Shaping a minibinder to the helical face of a DUF3574 protein

A proline stood exposed in a helix of the target, a DUF3574 domain-containing protein from Xanthomonadales. Around it lay a surface rich in alanine and valine, bordered by arginines and glutamates, against which an 87-residue minibinder laid its β-strands. All structures and binding outcomes described here came from computer prediction, and none was measured experimentally.

Target sequence: MSRRALARLSLAGTLAALAGCQVEWARDHPLGCRSDEQALLRDTLYFGRAIPGGGEVDETAWQRFDAEVLAPAFPRGYTTLDARGHWLGDGGAPVSEASRLVVIVHARDAASEVALRTVVAAYRERFHQQAVLRERGAVCAAF

Starting binder sequence: MKRRAIFLFEEEDGKAHVPGIVTNPDTGETVAIEVVIPEKYKEELKKLIEEVIEKAEKGLAEKIIEAIEEFIEKHGIDAELEYYSLN

Modelled complex:
């Protein structure tokens, strides 16, 4: 084979090295987390404040829910954000409502799952909501 | 007057799913509790939990767990009771 055939073998060796590096890199960083980071879950709960039949979850009612339900459920911390939700209601009509978002960063464990289920169920019962949007992502966190 | 416990009773497929969060008033510790029972026992269990919440001064989560365990045994229920510290 010519000298150019040796270059092809070198390229093949380079490809095998790249494949090996990619595998080792993925195992060292399964979520892309650095060694000083924790692989955690981030749940975001979207609490719509419109009440079926009229009215809103006003600030007093929200502060009671926060103190009585959210704080006990997430004693290690959570973050709230004021927001406005836009969706299609039943029958396809656009809906806009005040919303409160609750962000919880936590370990993947059964305790967090029960807490999340409980706060969602409590909000639905207290404010007659059909559903609460729950969004989950995997994150790398450092403290 | 502080809230010490929240329990929900959600029915599905002949079962009542009962998640809850309890704050021990003496320590501030919070405990997540969940049990699934036949729906026919829903109202009796709800009343039991409410009575424990009203009467207990110390060890509220432990007393609720004990009451649910005794309830399950009394009725011969094949149930899974789970509880976890949230702190």
């Amino acid at each position: 084979m010519s000298r150019r055939a040796l270059a092809r073998l070198s390229l093949a060796g380079t490809l095998a090295a790249l494949a090996g590096c990619q595998v080792e890199w993925a195992r060292d960083h399964p979520l892309g987390c650095r060694s000083d980071e924790q692989a955690l879950l981030r749940d975001t709960l979207y609490f719509g404040r419109a009440i079926p039949g009229g009215g809103e979850v006003d600030e007093t009612a929200w502060q009671r829910f926060d103190a009585e339900v959210l704080a006990p459920a997430f004693p290690r911390g959570y973050t709230t954000l004021d927001a406005r939700g836009h969706w299609l209601g039943d029958g396809g009509a656009p809906v806009s409502e005040a919303s409160r978002l609750v962000v919880i960063v936590h370990a993947r464990d059964a305790a967090s799952e029960v807490a999340l289920r409980t706060v969602v169920a409590a909000y639905r019962e207290r404010f007659h909501q059909q559903a609460v949007l729950r969004e989950r992502g995997a994150v790398c966190a450092a403290f | 007057m502080k809230r010490r416990a929240i329990f929900l009773f959600e029915e599905e497929d002949g079962k009542a799913h009962v998640p809850g969060i309890v704050t021990n008033p003496d320590t501030g510790e919070t405990v997540a509790i969940e049990v699934v029972i036949p729906e026919k026992y829903k109202e009796e269990l709800k009343k039991l939990i409410e009575e424990v919440i009203e009467k207990a001064e110390k060890g509220l989560a432990e007393k609720i767990i004990e009451a649910i365990e005794e309830f399950i045994e009394k009725h011969g229920i094949d149930a899974e009771l789970e509880y976890y510290s949230l702190n």

In the starting model, the binder's Ile21 and Thr30 rested on that proline, the target's Pro72. Substitutions were made in the binder, and each variant was compared with the working design, the best obtained up to that point.

Leu8Thr, in the first strand, increased predicted affinity and was adopted into the working design. Leucine had lain against the target's Ala121, Ala122 and Glu125, whereas threonine touched only the alanines. Alanines leave little depth for a side chain to fill, so a short, β-branched residue, well suited to a strand, probably fitted more comfortably.

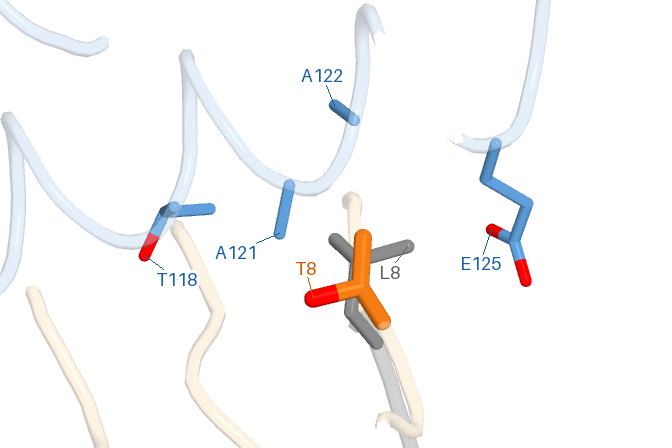
Leu8Thr beside the target's Thr118, Ala121, Ala122 and Glu125, with the old side chain gray, the new one orange and target residues blue. Each close-up shows one of several predicted models, with close polar atoms joined by dashes; some don't hold up in repeat predictions, and the text doesn't count them.

Pro19Glu, in the second strand, left predicted affinity essentially unchanged and was not kept. Proline had packed against the target's Thr118; glutamate instead leaned on Arg117 and formed a salt bridge with it. Meanwhile the binder's Gly20 lost its backbone hydrogen bond to Thr118, so gain and loss may have cancelled.

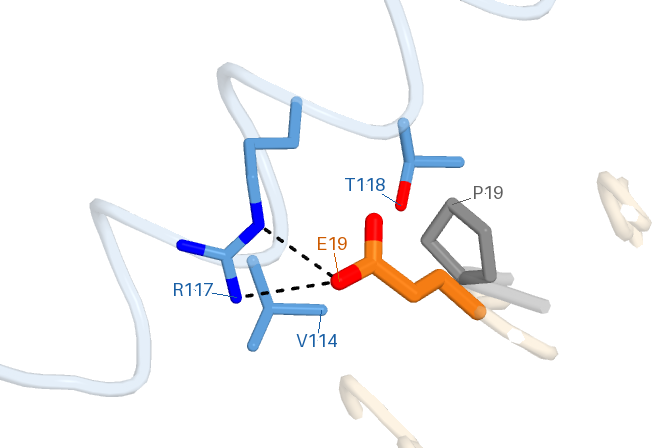
Pro19Glu with the target's Val114, Arg117 and Thr118.

The Gly20Tyr variant was predicted to bind far more weakly and was discarded. Glycine had brought the second strand's backbone within hydrogen-bonding reach of the target's Thr118. With tyrosine the model could not place the binder reliably, so the new contacts were unknown. A large ring plausibly obstructed that close approach or disturbed the binder's own fold.

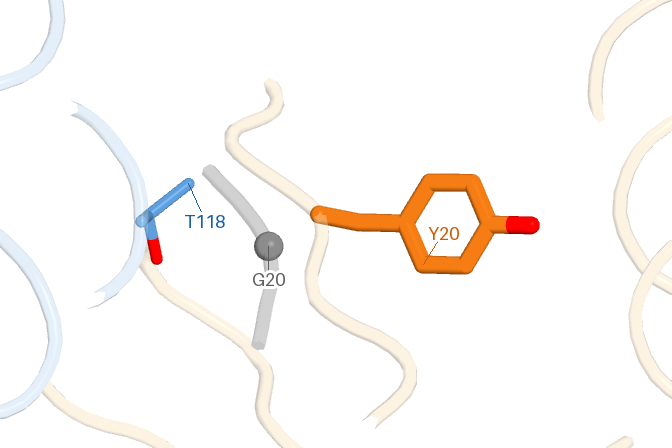
Gly20Tyr, overlaid on the earlier design's pose, near the target's Thr118.

With Thr8Phe, predicted affinity decreased sharply, and threonine stayed. The ring added the target's Thr118 and Glu125 to the existing alanine contacts. However, the binder's Glu10 lost its hold on Ala121 and Arg124, and Gly20 its hydrogen bond to Thr118. The bulk appeared to prop the surfaces apart at its neighbours' expense.

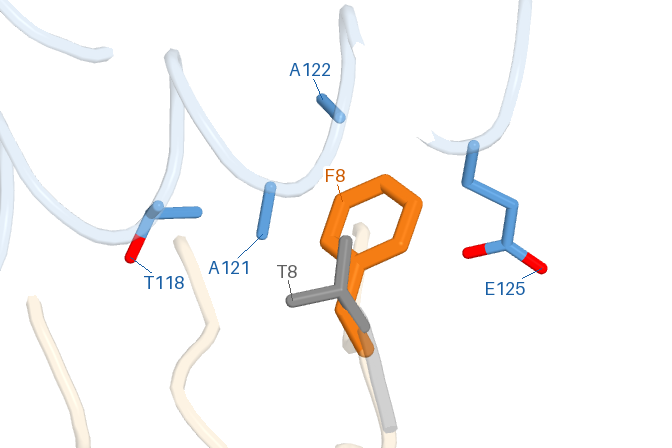
Thr8Phe with the target's Thr118, Ala121, Ala122 and Glu125.

Ile21Phe, in the second strand, decreased predicted affinity and was set aside. Phenylalanine retained isoleucine's contacts with the target's Pro72, Ala73 and Thr118 and also reached Val69. The contacts alone did not explain the decrease, although a rigid ring may have been awkward to accommodate between the target's helices.

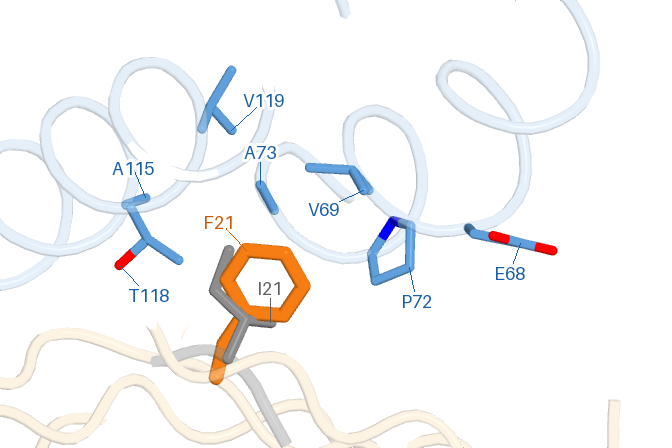
Ile21Phe among the target's Val69, Pro72, Ala73 and Thr118.

A variant combining Phe9His, Thr30Asn and Leu86Ile was predicted to bind much more weakly, and none of these was retained. Position 9 only grazed the target's Glu125 with either side chain, and position 30 stayed against Pro72. Near the binder's C-terminus, Leu86 had spanned the target's Ala73, Pro75 and Ala111, but isoleucine reached only Pro75. That lost packing was a possible cause, though the effects of the three substitutions could not be separated.

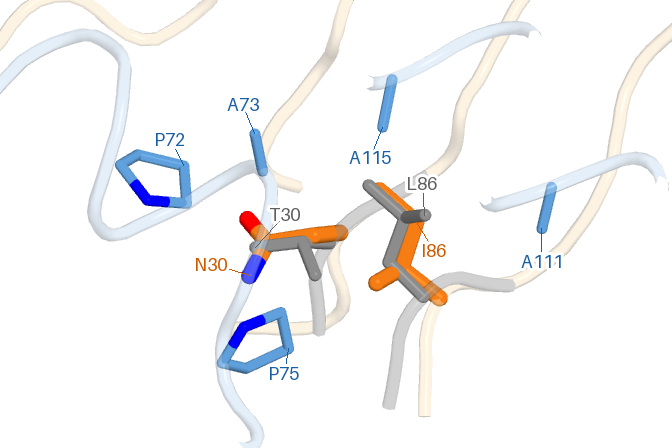
Leu86Ile and Thr30Asn with the target's Pro72, Ala73, Pro75 and Ala111.

Thr8Arg lowered predicted affinity and was not adopted. Arginine still touched the target's Ala121 and Ala122, and it added packing and a salt bridge with Glu125. An exposed ion pair often repays little of the cost of desolvating and ordering a long side chain. Taken with leucine and phenylalanine, this suggested that compactness mattered more at position 8 than reaching Glu125.

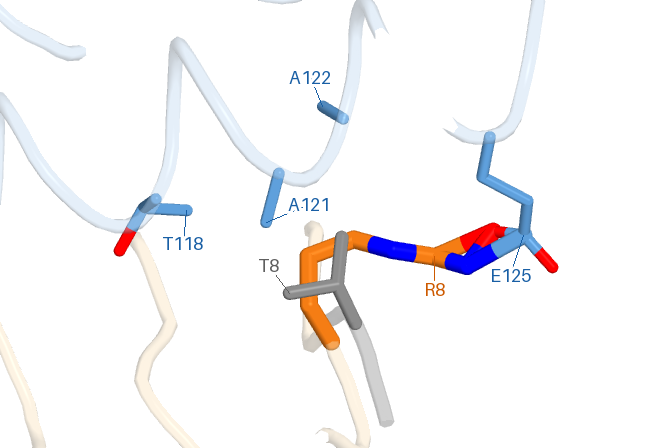
Thr8Arg with the target's Ala121, Ala122 and Glu125.

Together, Ile6Val, Pro19Ser and Ile21Val increased predicted affinity, and all three entered the working design. The valines preserved the isoleucines' contacts, position 6 with the target's Val69 and position 21 with Pro72, Ala73 and Thr118. Ser19 hydrogen-bonded to Thr118, where proline had only packed. The target's Arg117 also exchanged its salt bridge with the binder's Glu34 for one with Glu10, and came to rest against the binder's His17. Smaller side chains may have let the sheet settle more snugly, but no single substitution could be credited.

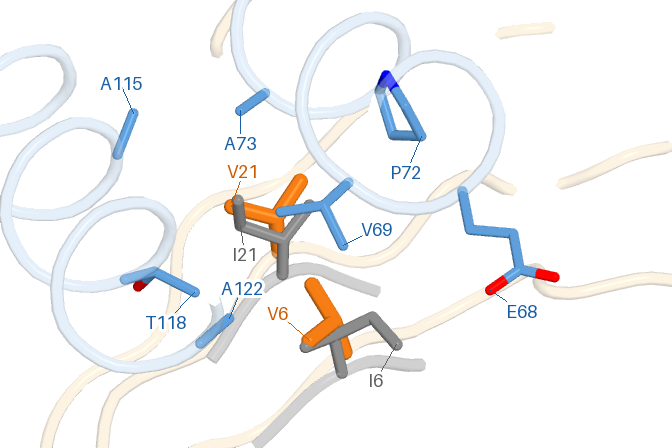
Ile21Val and Ile6Val with the target's Val69, Pro72, Ala73 and Thr118.

Predicted affinity fell steeply with Leu86Phe, so leucine remained. The ring kept contact with the target's Ala111 but left Ala73 and Pro75. Elsewhere, the binder's Val6 gained contacts with Pro72 and Thr118, and Thr8 with Thr118, while Glu10 and His17 parted from Arg117. These distant changes suggested that the whole binder had shifted because the ring did not fit where leucine had.

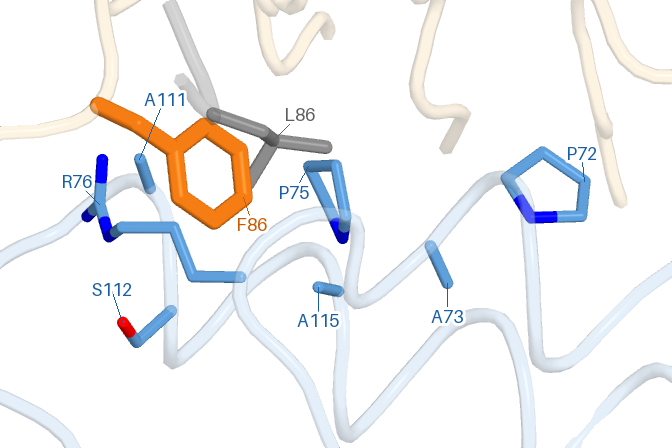
Leu86Phe with the target's Ala73, Pro75 and Ala111.

The Thr30His variant, altered in the third strand, was predicted to bind more tightly and became the working design. Threonine had packed on the target's Pro72. Histidine did so too, while hydrogen-bonding to that residue's backbone and extending to Pro75. A flat imidazole can lie against proline rings and donate a hydrogen bond, which probably suited this edge of the site.

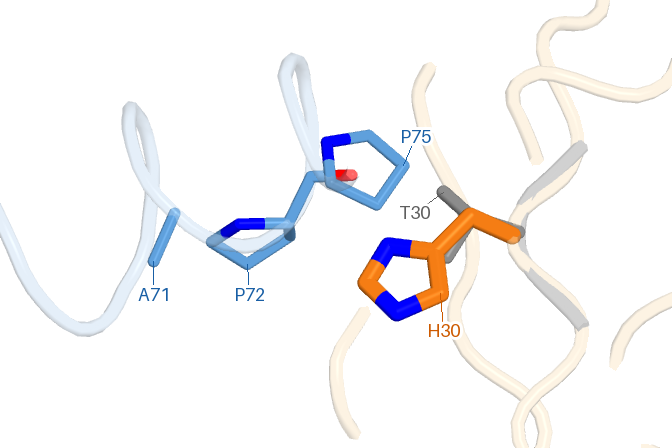
Thr30His with the target's Ala71, Pro72 and Pro75.

Glu10Leu, in the first strand, brought a decrease in predicted affinity and was rejected. Leucine still covered the target's Ala121 but could not replace glutamate's salt bridges to Arg117 and Arg124. The binder's His17 also lost Arg117, and Gly20 its hydrogen bond to Thr118. Although the binder's Glu34 paired with Arg117 again, this apparently did not compensate for removing the negative charge between the arginines.

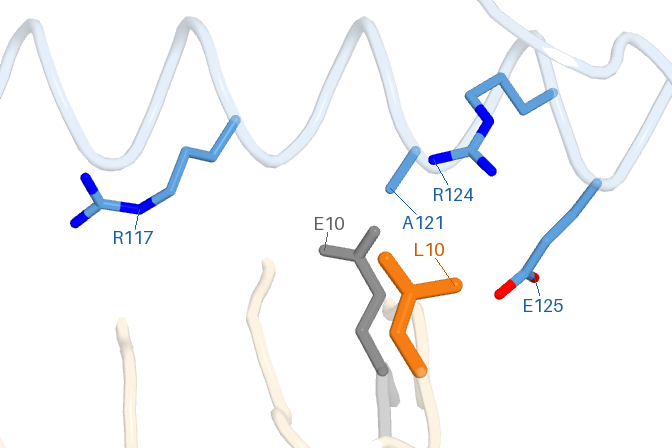
Glu10Leu with the target's Arg117, Ala121 and Arg124.

Leu60Pro, in the binder's second helix, made no appreciable difference to predicted affinity and was not carried forward. Neither residue touched the target consistently. The binder's His30 lost its hydrogen bond to the target's Pro72, hinting that histidine's advantage lay more in packing. Proline can disrupt helices, so this result was no assurance of a stable fold.

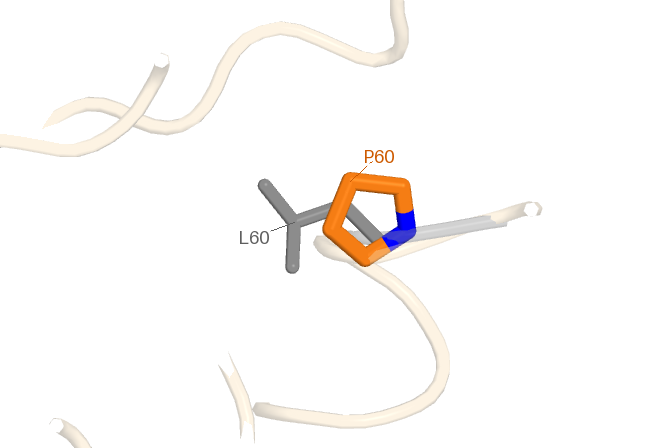
Leu60Pro, with no target residue close enough to be drawn.

Predicted affinity held steady with Val36Thr, and valine was kept. This third-strand position had no lasting contact with the target before or after. The binder's Thr8 picked up the target's Glu125 and His17 lost a hydrogen bond to Arg117, with no evident net effect.

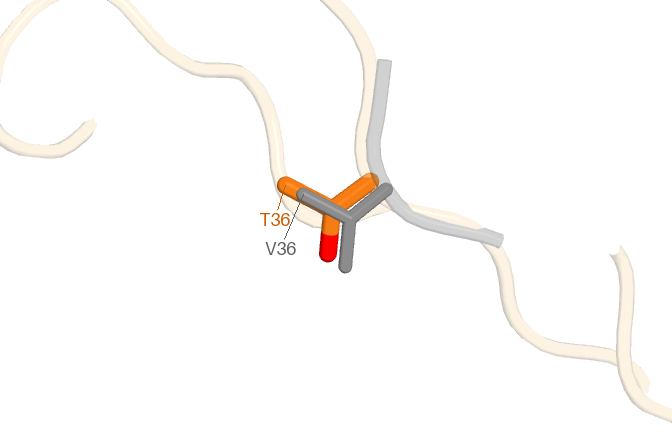
Val36Thr, with no target residue near enough to show.

The His75Lys variant was predicted to bind about as tightly as the working design, which stood unaltered. Both side chains, on the binder's second helix, stayed clear of the target, leaving the added positive charge without a partner there.

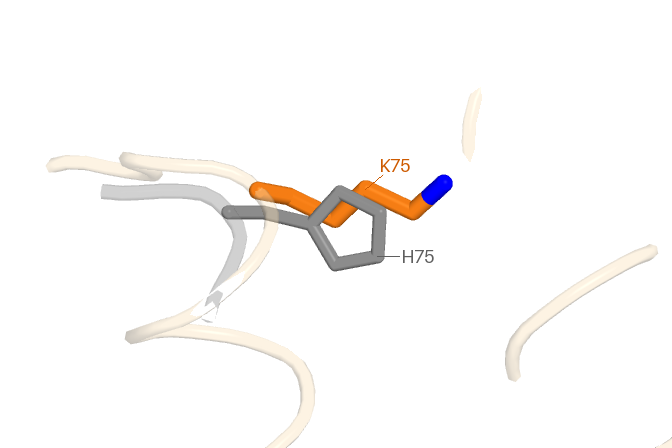
His75Lys, with no target residue within drawing range.

Ala16Val, in the second strand, had little effect on predicted affinity and was left out. Neither residue engaged the target steadily. The hydrogen bond from the binder's His30 to the target's Pro72 again disappeared without apparent cost.

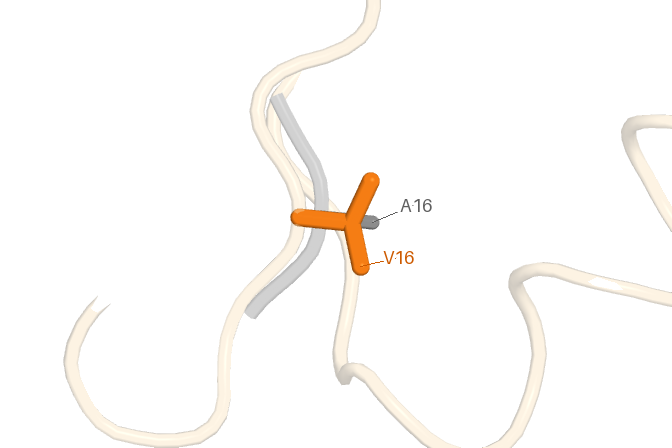
Ala16Val, with no target residue close enough to appear.

Glu73Lys produced no clear change in predicted affinity and was not taken up. It reversed a charge on the binder's second helix, but neither side chain made sustained contact with the target.

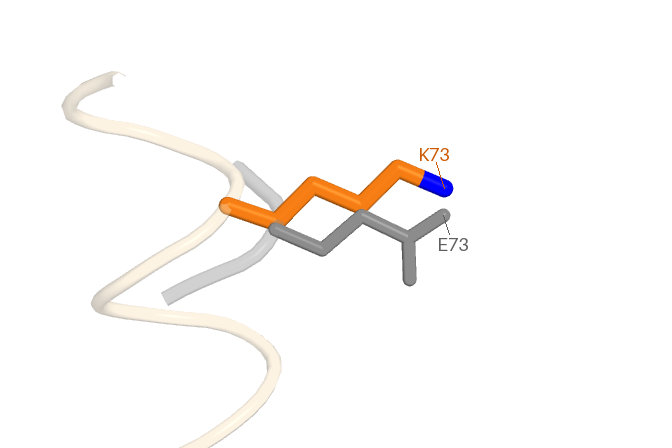
Glu73Lys, with no target residue near enough to be included.

The best design overall was therefore the Thr30His variant, which also carried Ile6Val, Leu8Thr, Pro19Ser and Ile21Val. It was predicted to bind far more tightly than the starting design, with a confidently modelled interface.

Final binder sequence: MKRRAVFTFEEEDGKAHVSGVVTNPDTGEHVAIEVVIPEKYKEELKKLIEEVIEKAEKGLAEKIIEAIEEFIEKHGIDAELEYYSLN

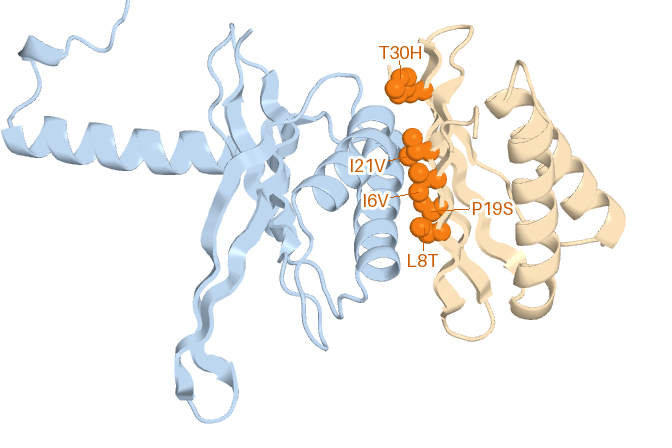
The final complex, with the target pale blue, the binder pale orange and side chains that differ from the start shown as orange spheres.

For this target, the predictions favored a close-lying sheet with compact side chains at its centre. The binder's Thr8 suited the target's Ala121 and Ala122, and Gly20 allowed a backbone approach to Thr118. Val6 on the target's Val69, Ser19 on Thr118, and Val21 on Pro72, Ala73 and Thr118 were favored as a set. At the edges, the predictions preferred an acidic residue at binder position 10, between the target's Arg117 and Arg124; histidine at 30, against Pro72 and Pro75; and leucine at 86, across Ala73, Pro75 and Ala111. The binder's His17 rested on Arg117, and its Ala32, Glu34 and Tyr84 covered Val114, though alternatives there went untested. The predictions argued against large aromatic rings at binder positions 8, 20, 21 and 86, arginine at 8, and a hydrophobic replacement for Glu10, and they offered no gain from the substitutions tried away from the interface.